Improving a minibinder against an octopus cyclin N-terminal domain-containing protein

Target sequence: MSVSRRNGSGSIFGSPPDIYFQHKITGVTKEILLEWLSSLNDENEKNISDCYPSMGIFKYGEFAEFIFLTCEKFKLSDEVRYLAVELFDRFMNKHTEELYQHILTSVKNKKKKYWHIVQERMQKQILLRISSCCQIASKLTSHYKVRLVIINSQIKNFLSEFDLNYSTESILQSEIRVLKTLNYEVSTASPVTSLEIILEILGFEFPDLDTKILHMISVKIMDLVYLEHKTAYNQLFKRVTGQQQFTESEREKFLSVTNNKMFLVVSLIAAATYIIDKTSTDKVSLNTFIYECIHHTDKTAYLILDVWCNLCVQYYDG

Starting binder: MRLTDEEIERALDSPGGFMVLLRDQAAQEAEEIRAALRRDPEMRRANRERLAEALGIEPQPLR

The two are predicted to dock like this:
């Protein structure tokens, strides 16, 4: 699996270079994997501490679905779509804030009229902005493996299918605008990277474990969690708190859970193990070890397992 | 669920009105994408079928 590891993927102990997750082929020792795990936990703690109120507001399933469609059309690697979702949410939050501040500081009269103009412009550009985020994500993931990237003419042709006729120059300017709005801070560990590292460690600790099928199922559940983001985390909130109502203030307080990507990854593996074999007593030992990898010991571990499993049922029924 | 003109004016005149406007914008943008996605319902079924295959269950038709 391709890994865009903080632009440091070319280190002597960096990423696995293969197309596909294979713990036996990498030559990487368990000690190196544990060091990587420690680094991922540190990055995760920083991300949790850096939560801000607007985080996740653009995590509607419609955006995730369109991003997944775009990535599938261009045959991009599996990790691109998750990165693109995260980039898109951050870009839209910051871009909207910049336009809002511009109106407050530079428009003296009829601010409501100008806000409507901004809204219309943003709506006309939404598919272009999604495409730019996918393009940036594809470039971030390609530099150490031979992977497809999206070029401007491909974006032009794709958007024309939606009756949007942008020049290649406009598409280039959109990519630049997204990068500038994000202050070029686009390097981050993919949740797929974290998944693969933890599964490699599990392969050492539990040699009989079929990590290949766990990887496959975990990625499929990850797709679903991204596609049903608001539903999934609303259900978790209800189970954690016992409340039926989810106010915006409570959502903001819950951001430390929804932005905890290491908890997401570990809980996906736990759900995958449950789906494969519901009755093995080895599951208790395995699940205890999995959550100890991220230093997590509270009861939310059991609640999120139930949420992930129920989400799979609801996705097919509804 | 669109904000009224009065709600927009109130948000533009209030400290912290940004979050109100941001949530309204995100909901409207999601509605636009929903319309675009309705042009290709096969993609939603394909995603359901891929997950069903991985789990070893039969996919169910969309409602």
């Amino acid at each position: 699996m391709s890994v865009s590891r903080r632009n440091g993927s070319g280190s002597i102990f960096g990423s696995p270079p293969d197309i596909y997750f294979q713990h036996k082929i990498t030559g990487v020792t368990k000690e190196i994997l544990l060091e990587w795990l420690s680094s991922l936990n540190d990055e995760n703690e920083k991300n949790i501490s850096d939560c801000y109120p607007s985080m996740g507001i653009f995590k509607y399933g419609e955006f995730a679905e369109f991003i997944f469609l775009t990535c599938e059309k261009f045959k991009l690697s599996d990790e691109v779509r998750y990165l693109a979702v995260e980039l898109f949410d951050r870009f839209m939050n910051k871009h909207t804030e910049e336009l809002y501040q511009h109106i407050l500081t530079s428009v003296k009269n009829k601010k409501k009229k100008y806000w409507h103009i901004v809204q219309e412009r943003m709506q006309k550009q939404i598919l272009l902005r999604i495409s730019s985020c996918c393009q940036i994500a594809s470039k971030l993931t390609s530099h150490y493996k031979v992977r497809l990237v999206i070029i401007n003419s491909q974006i032009k042709n794709f958007l024309s299918e939606f009756d949007l006729n942008y020049s290649t120059e406009s598409i280039l300017q959109s990519e630049i605008r997204v990068l500038k709005t994000l202050n070029y801070e686009v390097s981050t560990a993919s949740p797929v990277t974290s998944l693969e590292i933890i599964l490699e460690i599990l392969g050492f600790e539990f040699p009989d474990l079929d990590t290949k099928i766990l990887h496959m199922i975990s990625v499929k559940i990850m797709d679903l969690v991204y596609l049903e983001h608001k539903t999934a985390y609303n259900q978790l909130f209800k189970r954690v708190t016992g409340q039926q109502q989810f106010t915006e203030s409570e959502r903001e307080k819950f951001l430390s859970v929804t932005n905890n990507k290491m908890f997401l990854v570990v809980s996906l593996i736990a759900a995958a193990t449950y789906i494969i074999d519901k009755t093995s007593t080895d599951k208790v030992s395995l699940n205890t070890f999995i959550y100890e990898c991220i230093h997590h010991t509270d009861k939310t571990a059991y609640l999120i397992l139930d949420v992930w499993c129920n989400l799979c049922v609801q996705y097919y029924d509804g | 669920m669109r904000l009224t003109d009065e709600e927009i004016e109130r948000a533009l005149d209030s400290p912290g009105g940004f979050m109100v406007l941001l949530r309204d914008q995100a909901a409207q943008e999601a509605e636009e994408i929903r319309a675009a996605l309705r042009r290709d319902p096969e993609m939603r079924r394909a995603n359901r079928e891929r997950l069903a295959e991985a789990l070893g269950i039969e996919p169910q038709p969309l409602r």

The structures are modeled, so every effect on binding drawn from them is a prediction, not a measurement.

Trial 1. The changes are L12F/N47Y/I57L/E58Q. In the binder, Leu12 of helix 1 rests on target Tyr100, Lys111 and Lys112, and Asn47 of helix 3 grazes target Leu227 and Tyr315. In the binder's tail, Ile57 meets target Tyr316 and Glu58 has no lasting partner. The short version: likely better binding, and this variant becomes the incumbent. Phe12 now also reaches target Ile103, Leu104 and Trp115, while leaving Lys112. Tyr47 lies against target Leu69 and Glu72 and hydrogen-bonds to Asp223, Leu57 meets target Cys312, and Gln58 stays free. The larger aromatic rings plausibly cover more surface, but no single change can take the credit.

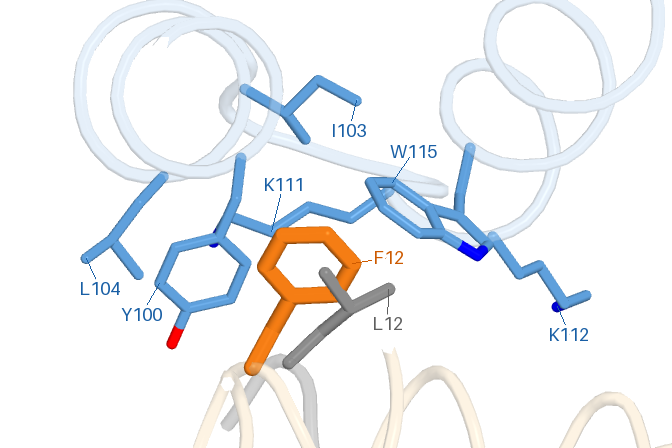
L12F near target Tyr100, Ile103, Leu104 and Trp115, with the old side chain gray, the new one orange and target residues blue. The close-ups each come from a single predicted structure, whose polar contacts are dashed; the description keeps to bonds found in a majority of the models.

Trial 2. In I8V/E9D/D24P/A30G, binder Ile8 and Glu9 of helix 1 start against target Lys112, with Ile8 also on Trp115 and Glu9 hydrogen-bonded to the backbone of Lys111 and Lys112. In binder helix 2, Asp24 hydrogen-bonds to target Gln119, and Ala30 sits on target Tyr60, Glu62 and Phe63. All told, the variant is predicted to bind much more weakly. It has no reliable placement, so its contacts cannot be read. Proline and glycine both tend to destabilize helices, and they may undermine helix 2.

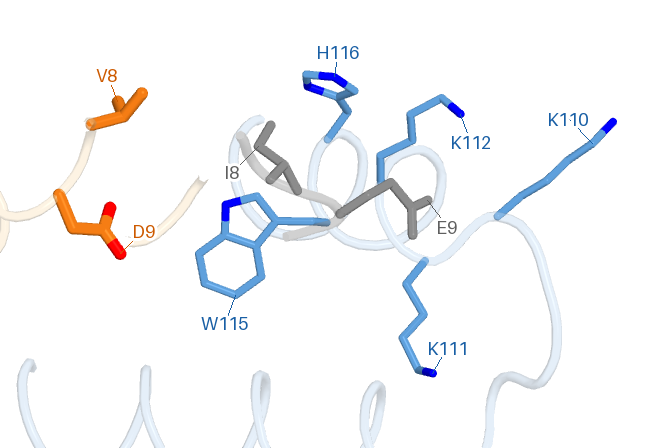
E9D and I8V near target Lys111, Lys112 and Trp115, with the variant laid onto the incumbent's pose.

Trial 3. Next comes E9D/E29K/A30V/A36L. Binder Glu9 and Ala30 start as above. Along helix 2, Glu29 lies on target Phe58, Phe63, Gln123 and Ile126 and hydrogen-bonds to the Gln123 backbone, while Ala36 touches target Leu127 and Phe162. Predicted affinity turns out lower. The binder shifts, Asp9 and Leu36 hold no steady contacts, Lys29 lacks the hydrogen bond, and Val30 trades target Tyr60 for Phe66 and Ile126. Extra bulk at the two alanine sites may displace the helix.

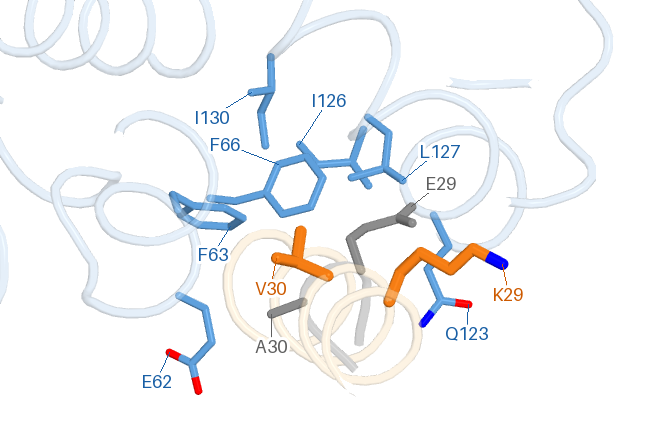
A30V and E29K near target Phe63, Phe66, Gln123 and Ile126, with the old binder laid onto the new pose.

Trial 4. The changes are R23A/A27P/R44W/P59L. Binder Arg23 in helix 2 touches target Ile57 and forms a salt bridge with Glu248, and Arg44 in helix 3 forms one with target Glu65. Binder Ala27 and Pro59 only brush target Tyr60 and Tyr316, respectively. The short version: likely far worse binding. The binder adopts a different pose without either salt bridge, putting Pro27 on target Tyr60 and Trp44 on target Phe162. The lost charge pairs and a mid-helix proline are both plausible causes.

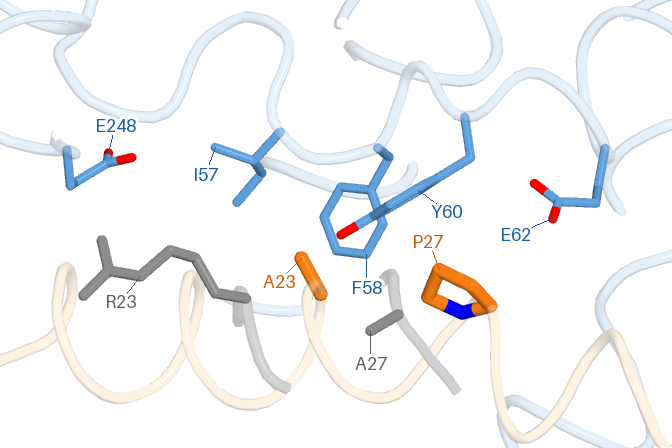
R23A and A27P near target Ile57, Phe58, Tyr60 and Glu248.

Trial 5. Q60L alters a residue in the binder's tail that leans on target Tyr315. All told, the variant is expected to bind about as well as the incumbent, which stays. Leu60 finds no stable partner, suggesting that the glutamine's contact contributes little.

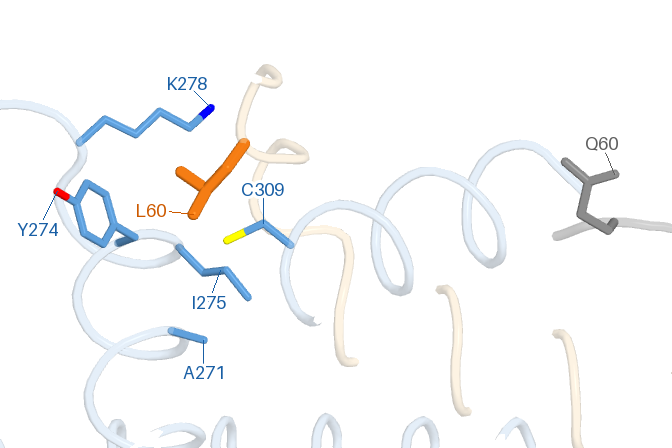
Q60L with target Tyr274, Ile275 and Lys278, the old binder laid onto the new pose.

Trial 6. In D24Q/I33Y/R39K/L51R, the most enclosed residue is binder Ile33 of helix 2, among target Glu62, Phe63, Phe66, Ile126, Leu127 and Ile130. Binder Asp24 bonds to target Gln119, Arg39 touches target Phe162 and pairs with Asp163, and Leu51 in helix 3 lies on target Lys220 and Asp223. Computed affinity turns out lower. In a shifted pose, Gln24 keeps its hydrogen bond and Arg51 pairs with target Glu65, but Lys39 disengages and Tyr33 loses target Phe63, Ile126 and Ile130. Binder Leu37 also lifts away. Tyrosine may be too large and polar for the mostly hydrophobic pocket.

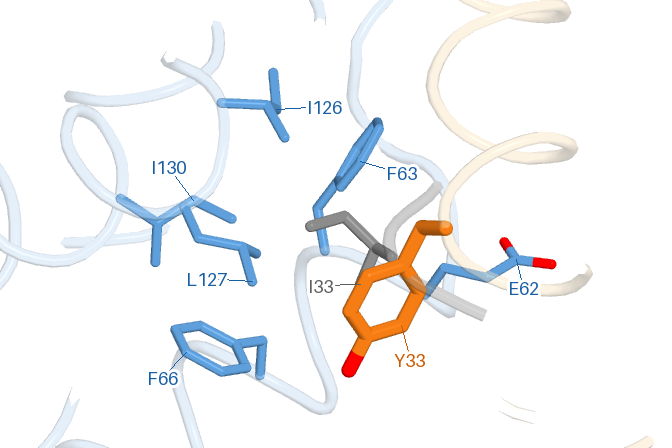
I33Y near target Phe63, Phe66, Ile126, Leu127 and Ile130.

Trial 7. Consider F18E/M19N/A36S/P59N. Early in binder helix 2, Phe18 covers target Thr96, Glu97 and Tyr100, and Met19 covers target Pro53, Ser54 and Ile57. Binder Ala36 touches target Leu127 and Phe162, and Pro59 skims target Tyr316. The short version: likely much worse binding. Glu18 puts a negative charge beside target Glu97, Asn19 hardly makes contact, and Ser36 and Asn59 have no steady partners. The pose shifts, and binder Leu22 loses target Ser54, Ile57 and Phe58. Charge repulsion and the loss of nonpolar surface probably both contribute.

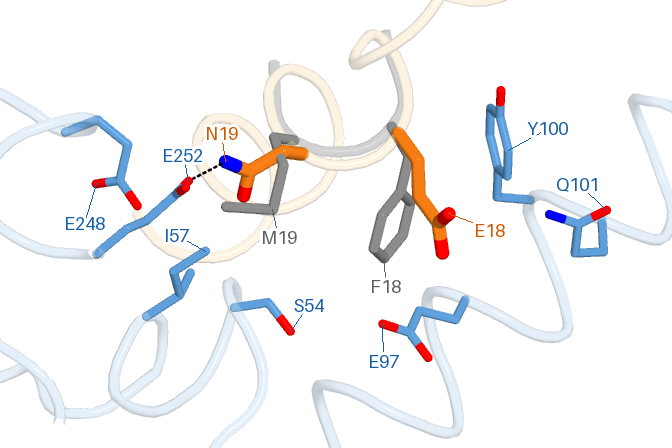
F18E and M19N near target Ser54, Ile57, Glu97 and Tyr100.

Trial 8. M19N/A26E/I33M/R34E falls entirely within binder helix 2. Met19 and Ile33 occupy the sites just described, Ala26 nestles against target Ile57, Phe58 and Tyr60, and Arg34 forms a salt bridge with target Glu62. All told, the variant is predicted to bind far more weakly. No dependable pose emerges, so any explanation is tentative: Glu26 would bring charge into a hydrophobic site, and Glu34 would face another acid.

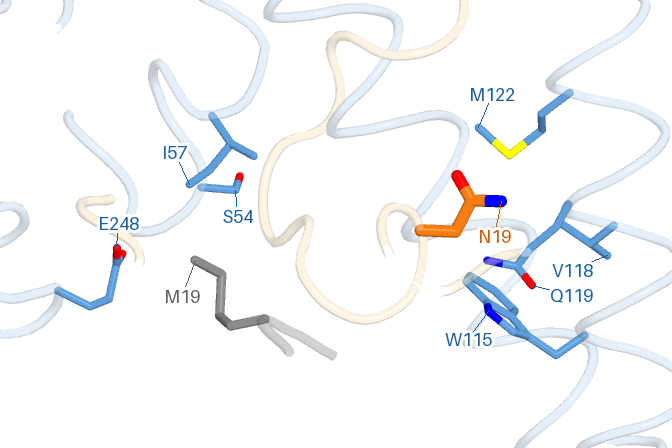
M19N near target Ser54 and Ile57, with the variant laid onto the incumbent's pose.

Trial 9. F12L/D24S/E29D/M43K restores the binder's original leucine at position 12, where phenylalanine spans target Tyr100, Ile103, Leu104, Lys111 and Trp115. Binder Asp24 and Glu29 hydrogen-bond to target Gln119 and Gln123, respectively, and Met43 in helix 3 rests on target Leu69. Predicted affinity turns out essentially unchanged, and the incumbent stays. Leu12 keeps only target Tyr100 and Lys111, both hydrogen bonds disappear, and Lys43 approaches the like-charged target Lys73. Asp29 still lies on target Phe58, Phe63 and Ile126. The contacts do not explain this tolerance, but it cautions against crediting Phe12 alone for trial 1.

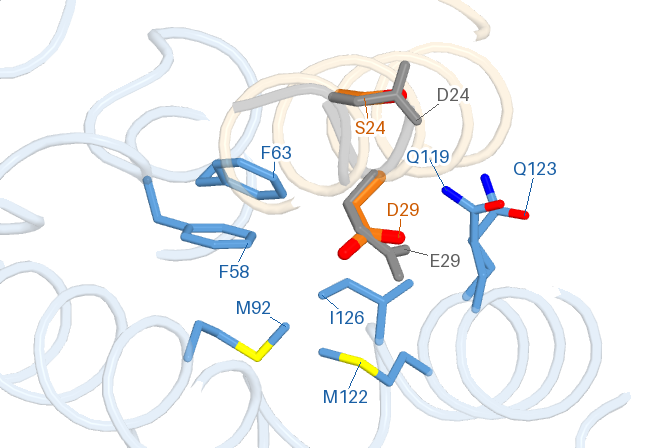
E29D and D24S near target Phe58, Phe63, Gln119, Gln123 and Ile126.

Trial 10. The changes are A26H/E32R/L51M/A54L. In binder helix 2, Ala26 faces target Ile57, Phe58 and Tyr60, and Glu32 grazes target Gln123. In helix 3, Leu51 and Ala54 both touch target Lys220, with Leu51 also on Asp223. The short version: likely far worse binding. The binder moves, placing His26 against target Phe63, Met122, Gln123 and Ile126. Arg32 is left free, Met51 meets target Leu227, and Leu54 adds target Asp223 and Leu224. Binder Asp5 and Glu9 lose their hydrogen bonds. Histidine may not fit the space that alanine occupied.

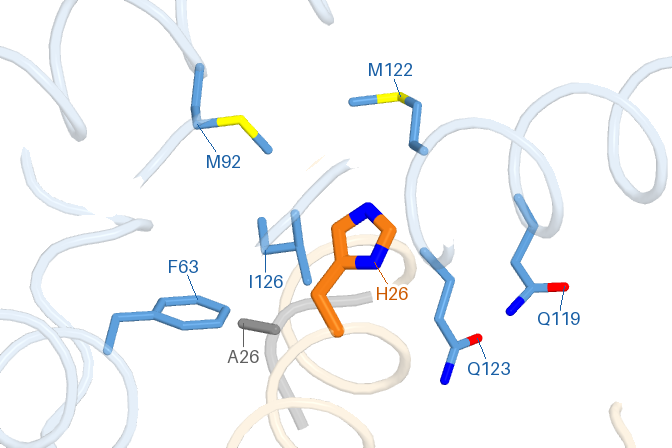
A26H near target Phe63, Met122, Gln123 and Ile126, with the old binder laid onto the new pose.

Trial 11. L55Q changes a leucine in binder helix 3 that lies on target Lys220. All told, the variant should bind no differently in the model, and it is not kept. Gln55 holds the same contact, though binder Tyr47 loses its hydrogen bond to target Asp223. Contact with a lysine side chain seems not to require a hydrophobic residue here.

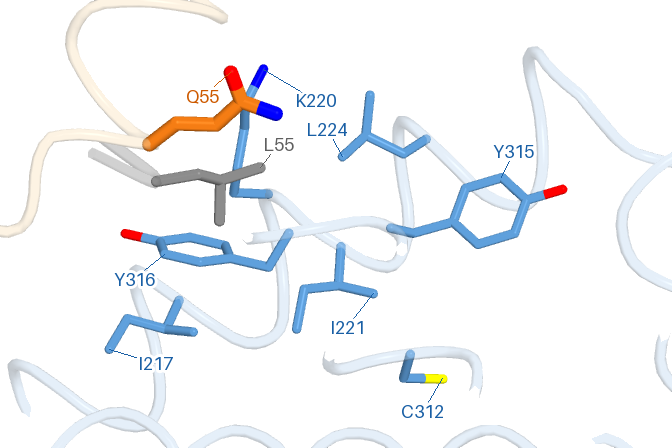
L55Q near target Ile217, Lys220, Leu224 and Tyr316.

Trial 12. In D5H/E9Q/A26W/R48Y, binder Asp5 and Glu9 start beside target Lys112, hydrogen-bonded to His116 and to the Lys111 and Lys112 backbone, respectively. Binder Ala26 occupies its small site, and Arg48 in helix 3 pairs with target Glu65 and touches Tyr315. Modeled affinity turns out much lower. His5 and Gln9 largely let go, and Tyr48 replaces the salt bridge with a hydrogen bond. Trp26 reaches target Met92, Met122 and Ile126, but the pose shifts and binder Phe18 and Met19 lose contacts. Crowding at position 26 would fit trials 8 and 10 too, although none isolates it, and removing acids near the target's lysines may also hurt.

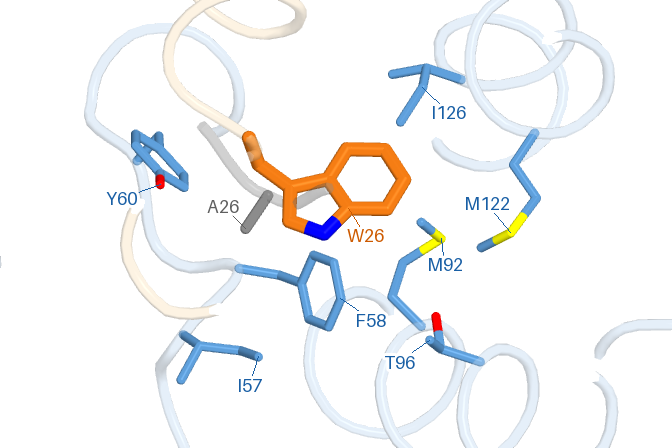
A26W near target Phe58, Tyr60, Met92, Met122 and Ile126.

Trial 13. A27L replaces an alanine in binder helix 2 that only brushes target Tyr60. The short version: likely far worse binding. Leu27 contacts target Tyr60, Glu62 and Phe63, but the binder shifts, and Asp5 and Glu9 back in helix 1 lose their hydrogen bonds. This change acts alone, so the effect belongs to it. Leucine probably needs more room than the original pose allows: new local contacts can come at the expense of the overall fit.

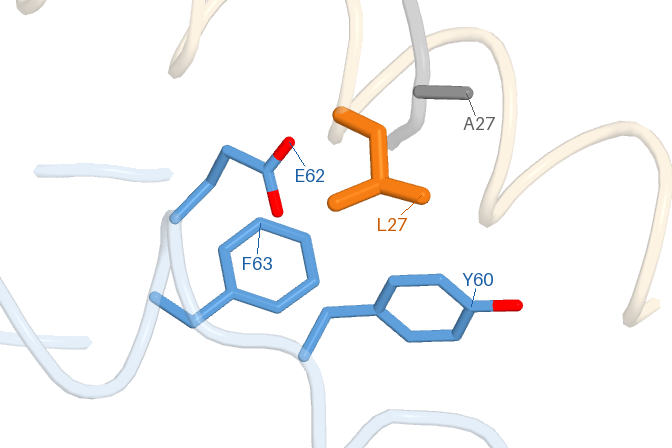
A27L near target Tyr60, Glu62 and Phe63, with the old binder laid onto the new pose.

Trial 14. Q60E returns to the binder's tail glutamine on target Tyr315. All told, the variant is predicted to bind much as the incumbent does, and it is set aside. Glu60, like Leu60, makes no lasting contact, so this position appears to matter little.

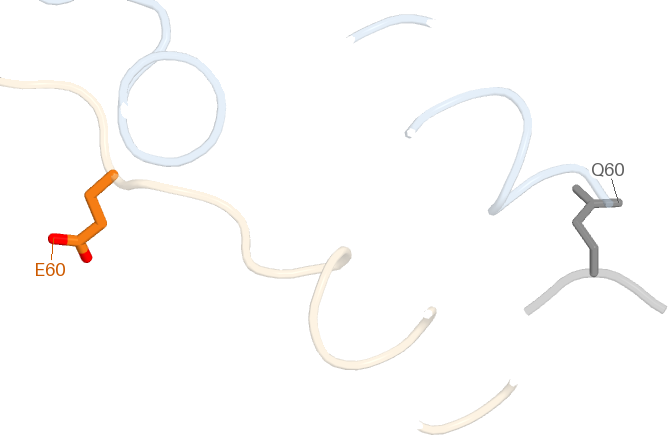
Q60E, with the old binder laid onto the new pose and no target residue near enough to draw.

Trial 15. R23K changes the arginine in binder helix 2 that touches target Ile57 and pairs with Glu248. Expected affinity turns out about the same, so the incumbent stands. Lys23 preserves both interactions, though it lies near the like-charged target Arg251. Either long, positive side chain apparently serves.

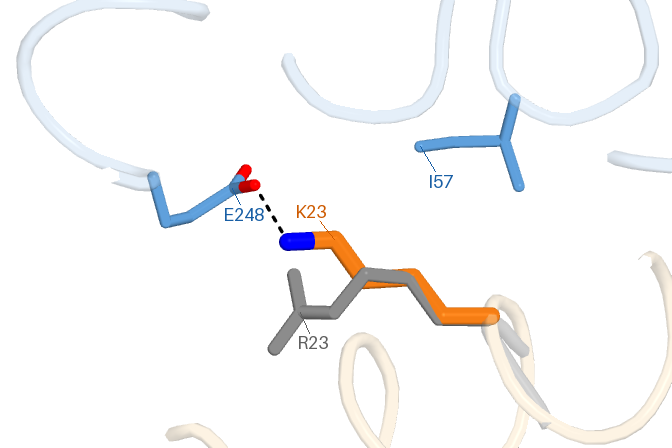
R23K near target Ile57 and Glu248.

Trial 16. D40W lies in the loop between binder helices 2 and 3, where aspartate has no steady contact with the target. The short version: likely better binding, and this variant becomes the incumbent. Trp40 settles against target Phe66, Leu69, Phe158 and Phe162, and binder Ala36 gains contact with Phe66. The gain belongs to this one change, most likely because the large ring covers an aromatic patch that aspartate left unused.

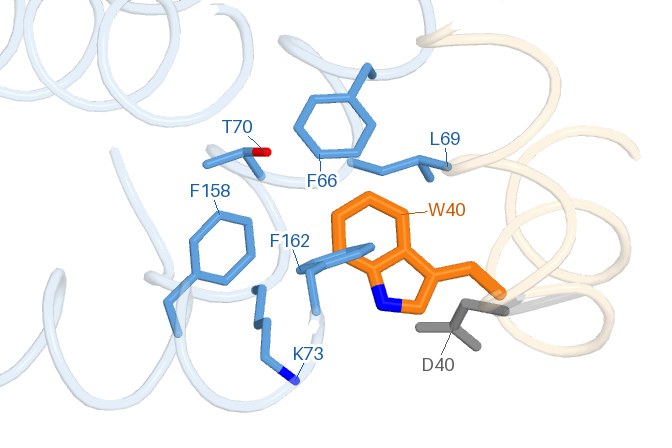
D40W near target Phe66, Leu69, Phe158 and Phe162.

The best design overall carries L12F/D40W/N47Y/I57L/E58Q. It has a confidently modeled interface and is predicted to bind far better than the starting binder.

Final binder: MRLTDEEIERAFDSPGGFMVLLRDQAAQEAEEIRAALRRWPEMRRAYRERLAEALGLQPQPLR

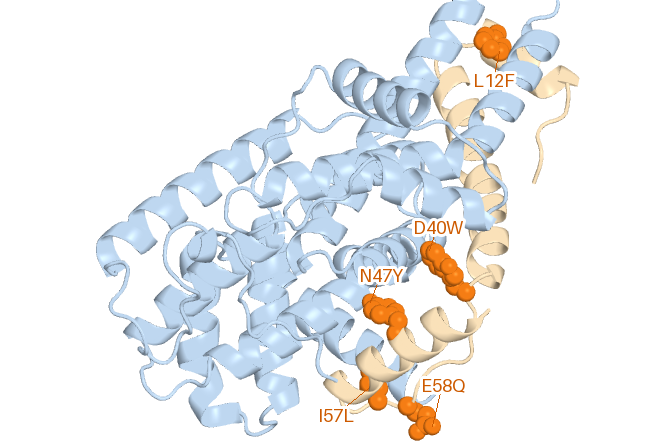
The final complex, with the target pale blue, the binder pale orange and side chains that differ from the start as orange spheres.

The predictions favor a binder whose helix 2 lies closely along the target, with nonpolar Phe18, Met19, Leu22, Ile33 and Leu37 as anchors and small side chains at 26, 27, 30 and probably 36. Only position 27 is tested alone among these. Bulk is favored at binder position 40, where tryptophan covers the patch around target Phe66 and Phe162. Phe12 and Tyr47 extend the interface onto the flanking helices, though their separate contributions are unresolved.

Around this core, the models favor keeping binder acids at 5 and 9 near target Lys112, and positive residues at 23, facing target Glu248, at 34, facing Glu62, and at 44 and 48, facing Glu65. Binder positions 55 and 60 appear tolerant. The things to avoid are proline or glycine within helix 2, larger residues on its close-fitting face, polar replacements for its nonpolar anchors, and acids aimed at target Glu62 or Glu97.